# Redesigning a nanobody against a RelE family toxin

The starting design is a nanobody (VHH) that has no reliably defined position on its target, a Streptomyces RelE family toxin from a type II toxin-antitoxin system. All structures and binding outcomes here are computed predictions, not measurements.

Target: MPLVLSRAAARALQRLERSDAREHARIREHLAEIEADPTGRHSTALVHLRGRRSRCGAWRLMYDLGDPIRVRTISHRRNAYAQKG

Starting nanobody: EVQLVESGGGLVQAGGFLRLSCELRGSSVDIYGVAWFRQAPGKEREFVAGMAISAYYAEFVKGRFTISRDNAKSTVYLQMSSLKPEDTAIYFCARGDDYDYPYRDGAPGYWGRGTQVTVSS

Modelled complex:
């Protein structure tokens, strides 16, 4: 099941690639895990029907199940609750 | 307006290789799903390869073709090797809309006009 990123999630990943290549690689690996097993142990169901949350270290990935799987946000834990969107 | 322009097609001998290019004009390529399709005469257009976060390949082309992109040039590539006469087709580039991935014919998005690939024995 292909996985795509929102504009916001893609920009977050691009910024991380420039600032911390190791963490960028870890998050790309985690995106591949979501793509392969979107409702696995890493994943928590959200209140709305298709919403999921997954954690990778200090990062939170919010996404919606579907065809394709749609990643809404990739945000750092410290900032996750401040950003609704 | 978003416009996709394919190039790099031509006549090549079996066993040869080509690199197809698709320039996206009026659009970036880094945040969209992109794909290559092909259509041989009298056949339905079929998926060849696509890229979003991961690359995906149709079973029949896995191992011989590689999809890639160059975000700075807004260009998508299809590197084809070990070409066979059955690879003869018009090759089309496609881009999805926001949150979309054009891995099926008829999926939402933008399409190019295609570039002819002809593989002789």

Numbering runs sequentially along each chain, without an antibody scheme. Each mutant is made from, and compared with, the running best.

## D100R

Problem: Binder Asp100, in the CDR3 loop, has no dependable contacts. What does reversing its charge with arginine do?

Solution: The replacement is predicted to be neutral. The nanobody's position remains uncertain, and the starting design stays.

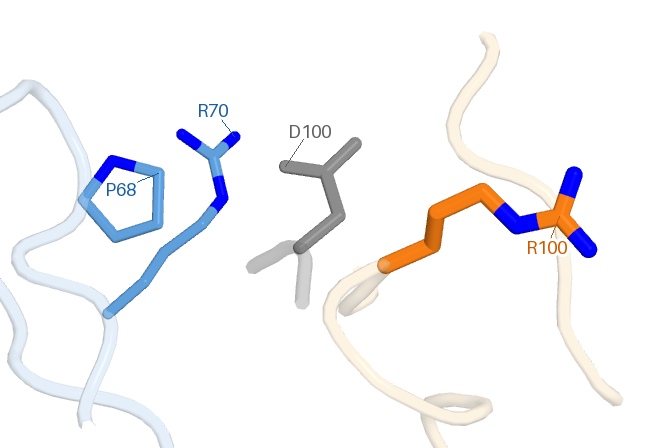
D100R near target Pro68 and Arg70, with the old side chain gray, the new one orange and target residues blue. Each close-up shows one of several predicted models, with close polar atoms joined by dashes; the text goes by what most predictions agree on, which may be fewer bonds.

## A52E, Y99G and Y103K

Problem: In the still unplaced binder, CDR2 Ala52 becomes glutamate, while CDR3 Tyr99 and Tyr103 become glycine and lysine. What follows?

Solution: Predicted binding is weaker. No trustworthy pose explains why, and no single replacement can be blamed.

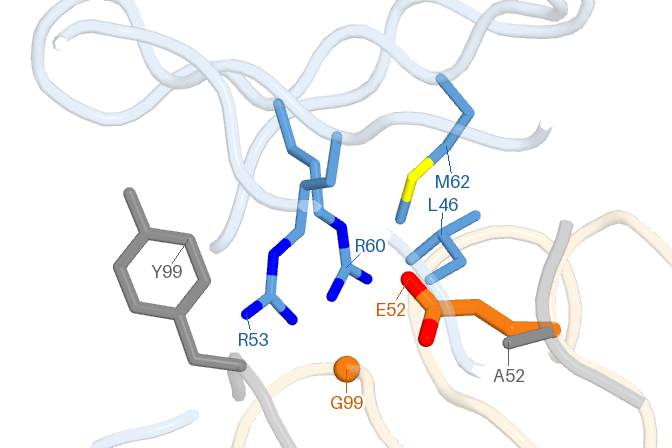
Y99G and A52E near target Leu46, Arg53, Arg60 and Met62, with the old binder overlaid on the new pose.

## A52L

Problem: What if binder Ala52, with no established partner, becomes leucine instead?

Solution: The modelled interaction gets much stronger, making this the running best. A defined pose appears, with Leu52 against target Val4 and a backbone hydrogen bond to target Arg28. The larger nonpolar side chain probably anchors CDR2 on the target's strand.

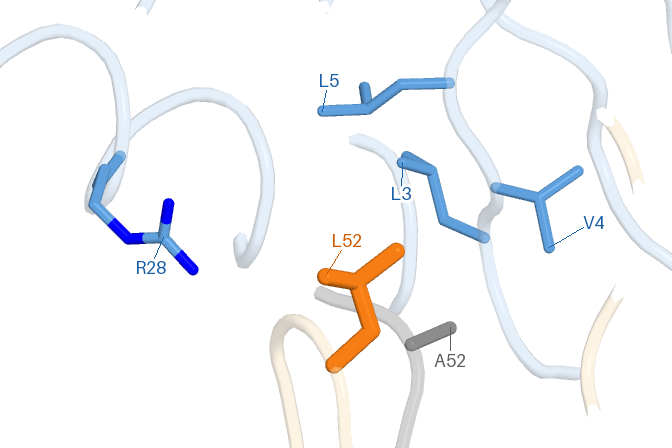
A52L beside target Leu3, Val4, Leu5 and Arg28.

## Y103K

Problem: Binder Tyr103 now rests on target Pro2. How does lysine fare there?

Solution: It is predicted to be strongly deleterious. The pose becomes uncertain again, suggesting that this design relies on the ring's contact with proline.

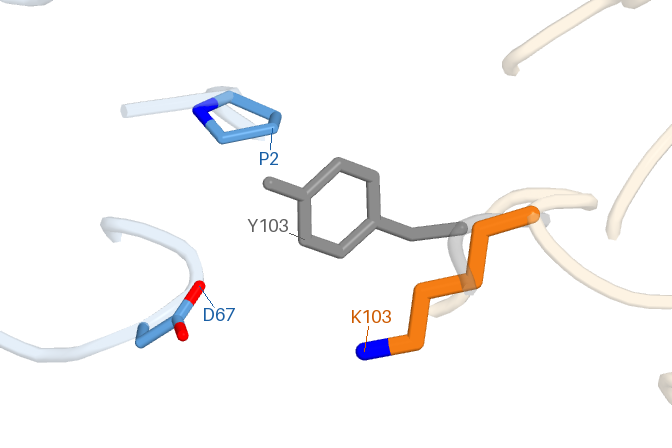
Y103K near target Pro2 and Asp67.

## D98R

Problem: Binder Asp98, in CDR3, lies against target Arg7 and forms a salt bridge with it. What does arginine do here?

Solution: Predicted affinity is far lower. No reliable pose remains, plausibly because two positive side chains would repel each other.

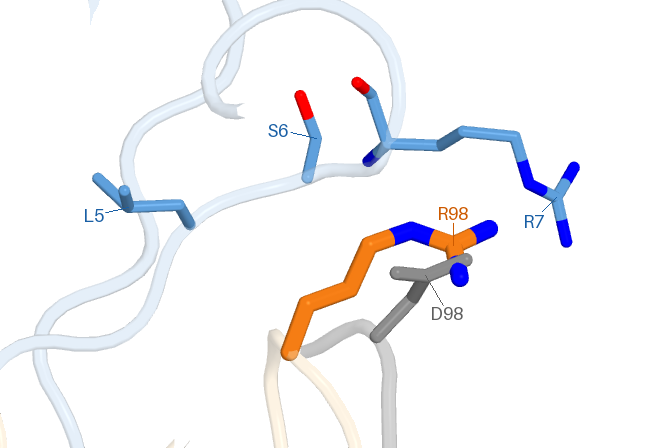
D98R overlaid on the earlier pose, near target Leu5, Ser6 and Arg7.

## Y56R

Problem: Binder Tyr56, in CDR2, contacts target Met1, Pro2 and Glu35, hydrogen bonding to Glu35 and the Met1 backbone. What happens with arginine?

Solution: The change is computed to be highly unfavorable. Arg56 still touches Met1 and Pro2, but both hydrogen bonds go, as does binder Tyr99's backbone bond to target Leu5. A ring may fit here better than a long, flexible chain.

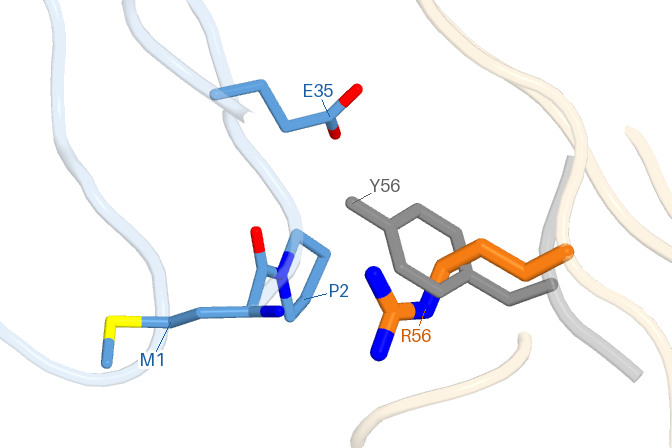
Y56R beside target Met1, Pro2 and Glu35.

## Y99N

Problem: Binder Tyr99 pairs backbone to backbone with target Leu5 and contacts Leu5, Ser6 and Arg70. How does asparagine compare?

Solution: The modelled interaction gets weaker. Asn99 holds no lasting contact, and that uncompensated loss is the likely cause.

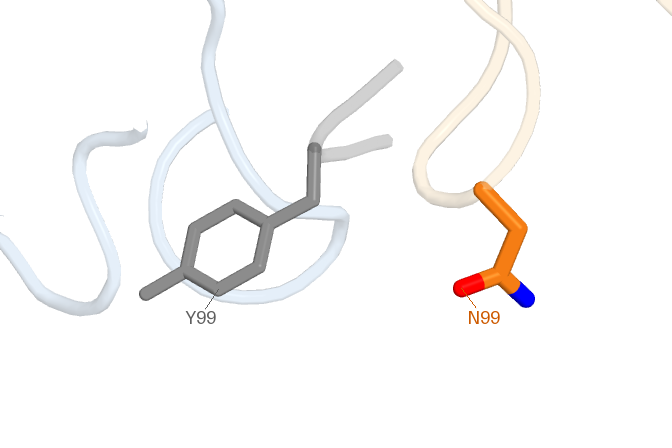
Y99N, with the old binder overlaid on the new pose.

## Y56H, Y99K and Y101G

Problem: Binder Tyr56 and Tyr99 have the contacts just described, and CDR3 Tyr101 covers target Pro2 and Val4. What if they become histidine, lysine and glycine, respectively?

Solution: Together they are predicted to be neutral, and none is kept. His56 retains only target Pro2, Lys99 grazes Val4 and Pro68, and Gly101 grazes Val4. Binder Asp30, Ile31 and Tyr32 gain contacts with target Arg28, Leu13 and Ala10, respectively, perhaps offsetting the losses.

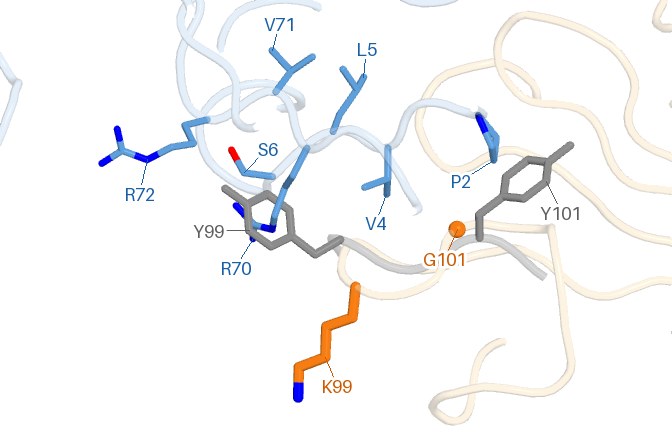
Y99K and Y101G near target Pro2, Val4, Leu5, Ser6 and Arg70.

## S54M, Y56H and D97R

Problem: Binder CDR2 residues Ser54 and Tyr56 both hydrogen bond to target Glu35, while CDR3 Asp97 has no regular partner. What do methionine, histidine and arginine, respectively, bring?

Solution: Predicted affinity is much higher, and all three enter the running best. Met54 lies across target Ala32, Glu35 and Ala36, keeping the backbone bond to Glu35. His56 touches target Pro2 and bonds to Glu35, while Arg97 stays unengaged.

Binder Asp30 gains target Glu17, His24 and Arg28, although binder Ile53 loses target Leu3 and binder Asp98 loses its Arg7 salt bridge. Methionine covering the helix's alanines plausibly helps, but this mutant cannot apportion credit.

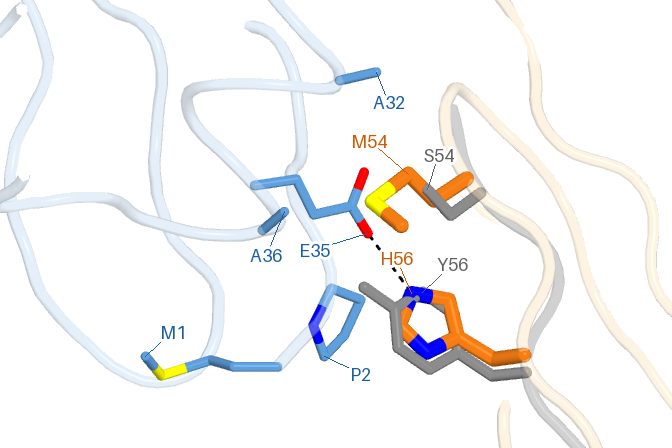
Y56H and S54M beside target Met1, Pro2, Ala32, Glu35 and Ala36.

## M54K

Problem: Binder Met54 spans target Ala32, Glu35 and Ala36. What does lysine do beside that glutamate?

Solution: Predicted binding is much weaker. Lys54 keeps Ala32 and Glu35 but misses Ala36. Binder Asp30 and framework Asn71 lose target Glu17, and framework Arg69 loses target Arg28. The patch seems to favor nonpolar coverage over an opposite charge.

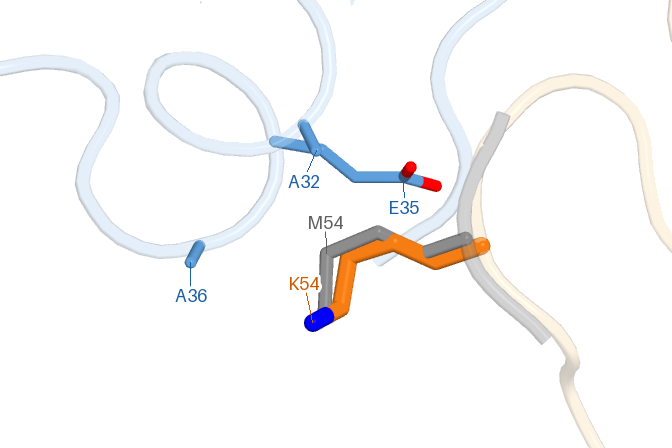
M54K beside target Ala32, Glu35 and Ala36.

## I53T

Problem: Binder Ile53, in CDR2, sits against target Leu31 and Ala32. What is the effect of threonine?

Solution: The replacement is predicted to be severely deleterious. The nanobody loses its defined position, probably because smaller, polar threonine covers this hydrophobic spot poorly.

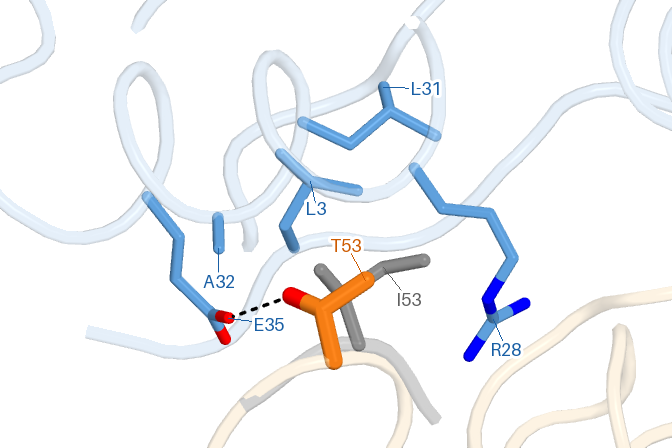
I53T among target Leu3, Arg28, Leu31, Ala32 and Glu35.

## Y101K

Problem: Binder Tyr101 now only brushes target Pro2. What happens when it becomes lysine?

Solution: Predicted affinity is about the same, so tyrosine stays. Lys101 skims target Val4, binder Leu52 gains target Leu3, and binder Asp100 pairs with target Leu5's backbone. This marginal side chain apparently matters little.

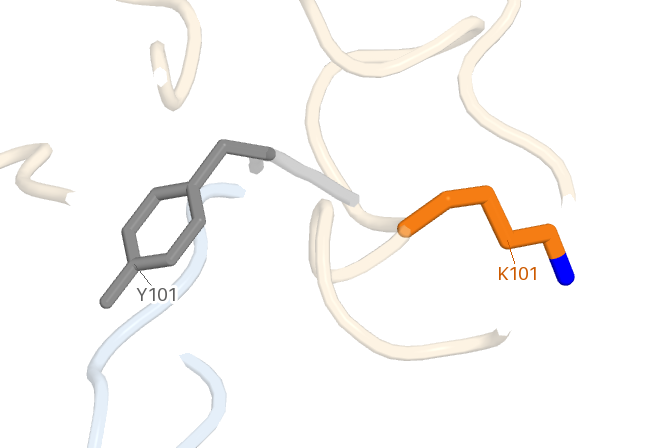
Y101K, with the old binder overlaid on the new pose.

## M54S

Problem: What if binder Met54, on target Ala32, Glu35 and Ala36, returns to serine?

Solution: The modelled interaction gets far weaker. Ser54 offers only a hydrogen bond to Glu35, and binder Asp30 loses contacts with target Glu17, His24 and Arg28. This reversal isolates methionine's importance, which probably lies in covering the helix and positioning CDR1.

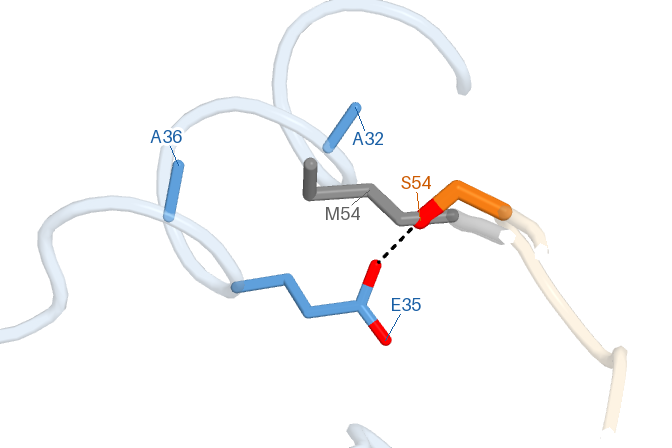
M54S beside target Ala32, Glu35 and Ala36.

## I31T

Problem: Binder Ile31, in CDR1, nestles among target Leu5, Ala10, Leu13 and Gln14. How does threonine fare?

Solution: It is computed to be very unfavorable. Thr31 reaches only Ala10, and contacts with target Glu17 and Arg28 disappear elsewhere. Gains at target Leu3, Arg7 and Arg70 do not compensate, suggesting that this hollow needs nonpolar bulk.

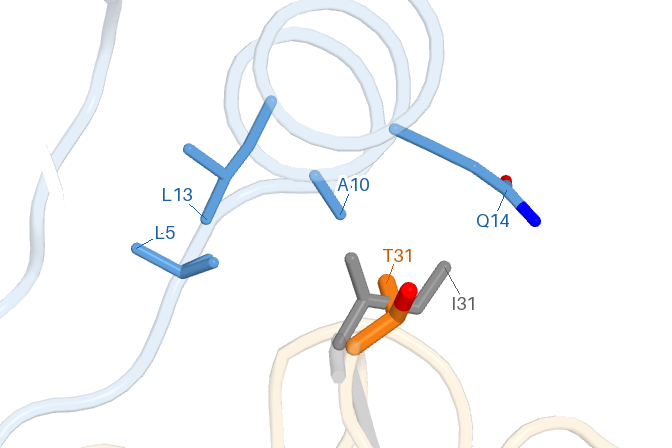
I31T among target Leu5, Ala10, Leu13 and Gln14.

## I31P

Problem: What if proline takes binder Ile31's place among those same target residues?

Solution: Predicted binding is far weaker. Pro31 touches target Ala10 and Gln14 but neither leucine, and binder Asp30 loses target Glu17 and its hydrogen bonds to His24 and Arg28. Proline probably lacks the reach and may distort the loop.

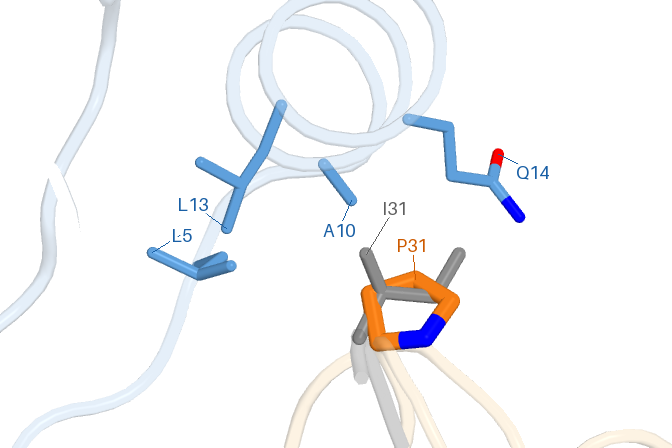
I31P among target Leu5, Ala10, Leu13 and Gln14.

## Y103K

Problem: Binder Tyr103 still rests on target Pro2. What does lysine do with S54M, Y56H and D97R present?

Solution: This time it is predicted to be beneficial, and it joins the running best. Lys103 has no persistent target contact, while binder Tyr101 gains target Val4. The remodelled CDR2 may have made Tyr103 dispensable, though the contacts do not clearly explain the gain.

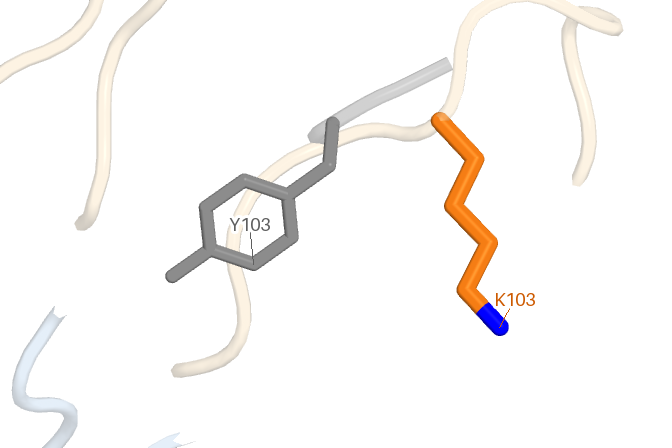
Y103K, with the old binder overlaid on the new pose.

## Y101I

Problem: Binder Tyr101 lies on target Pro2 and Val4. How does isoleucine compare?

Solution: The replacement is predicted to be neutral and is not kept. Ile101 only grazes Pro2. Binder Tyr99 gains target Leu5 as binder Ile31 loses it, and binder Asp100 trades its salt bridge with target Arg70 for contact with Val4. These shifts may cancel.

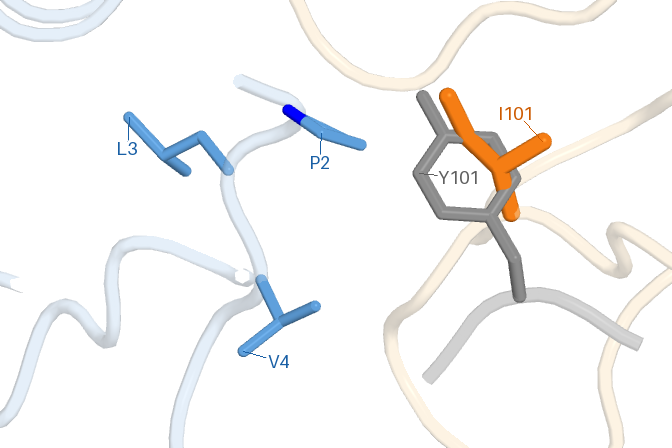
Y101I beside target Pro2, Leu3 and Val4.

## What this target wants

The best design overall carries A52L, S54M, Y56H, D97R and Y103K. It has a well-defined pose and much stronger predicted binding than the start.

Final nanobody: EVQLVESGGGLVQAGGFLRLSCELRGSSVDIYGVAWFRQAPGKEREFVAGMLIMAHYAEFVKGRFTISRDNAKSTVYLQMSSLKPEDTAIYFCARGRDYDYPKRDGAPGYWGRGTQVTVSS

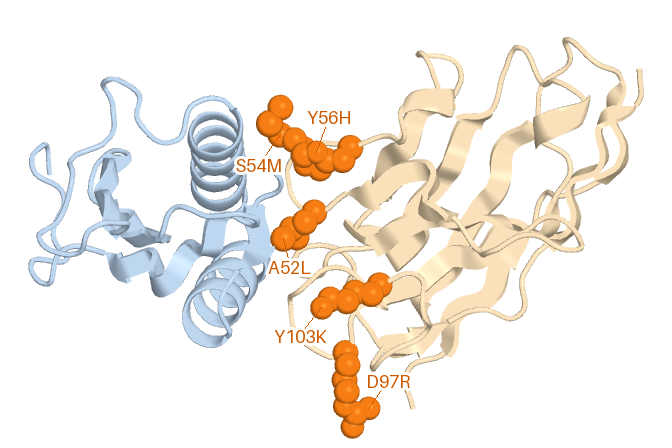
The final complex, with the target pale blue, the binder pale orange and changed side chains as orange spheres.

The predictions favor sizeable nonpolar binder side chains: Ile31 between target Leu5 and Leu13, Leu52 on Val4 and Leu5, Ile53 on Leu31 and Ala32, and Met54 across Ala32, Glu35 and Ala36. They also favor a hydrogen-bonding ring at binder position 56, beside target Pro2 and Glu35. Polar contacts surround this core, from binder Asp30 to target His24 and Arg28, and from binder Asn71 to target Glu17, though neither binder position is tested directly.

The predictions disfavor shrinking that core or making it polar, and they disfavor proline at binder position 31, arginine at 56 or 98, and asparagine at 99. Binder position 101 is tolerant, while lysine at 103 is favored only in the design that already carries Met54, His56 and Arg97.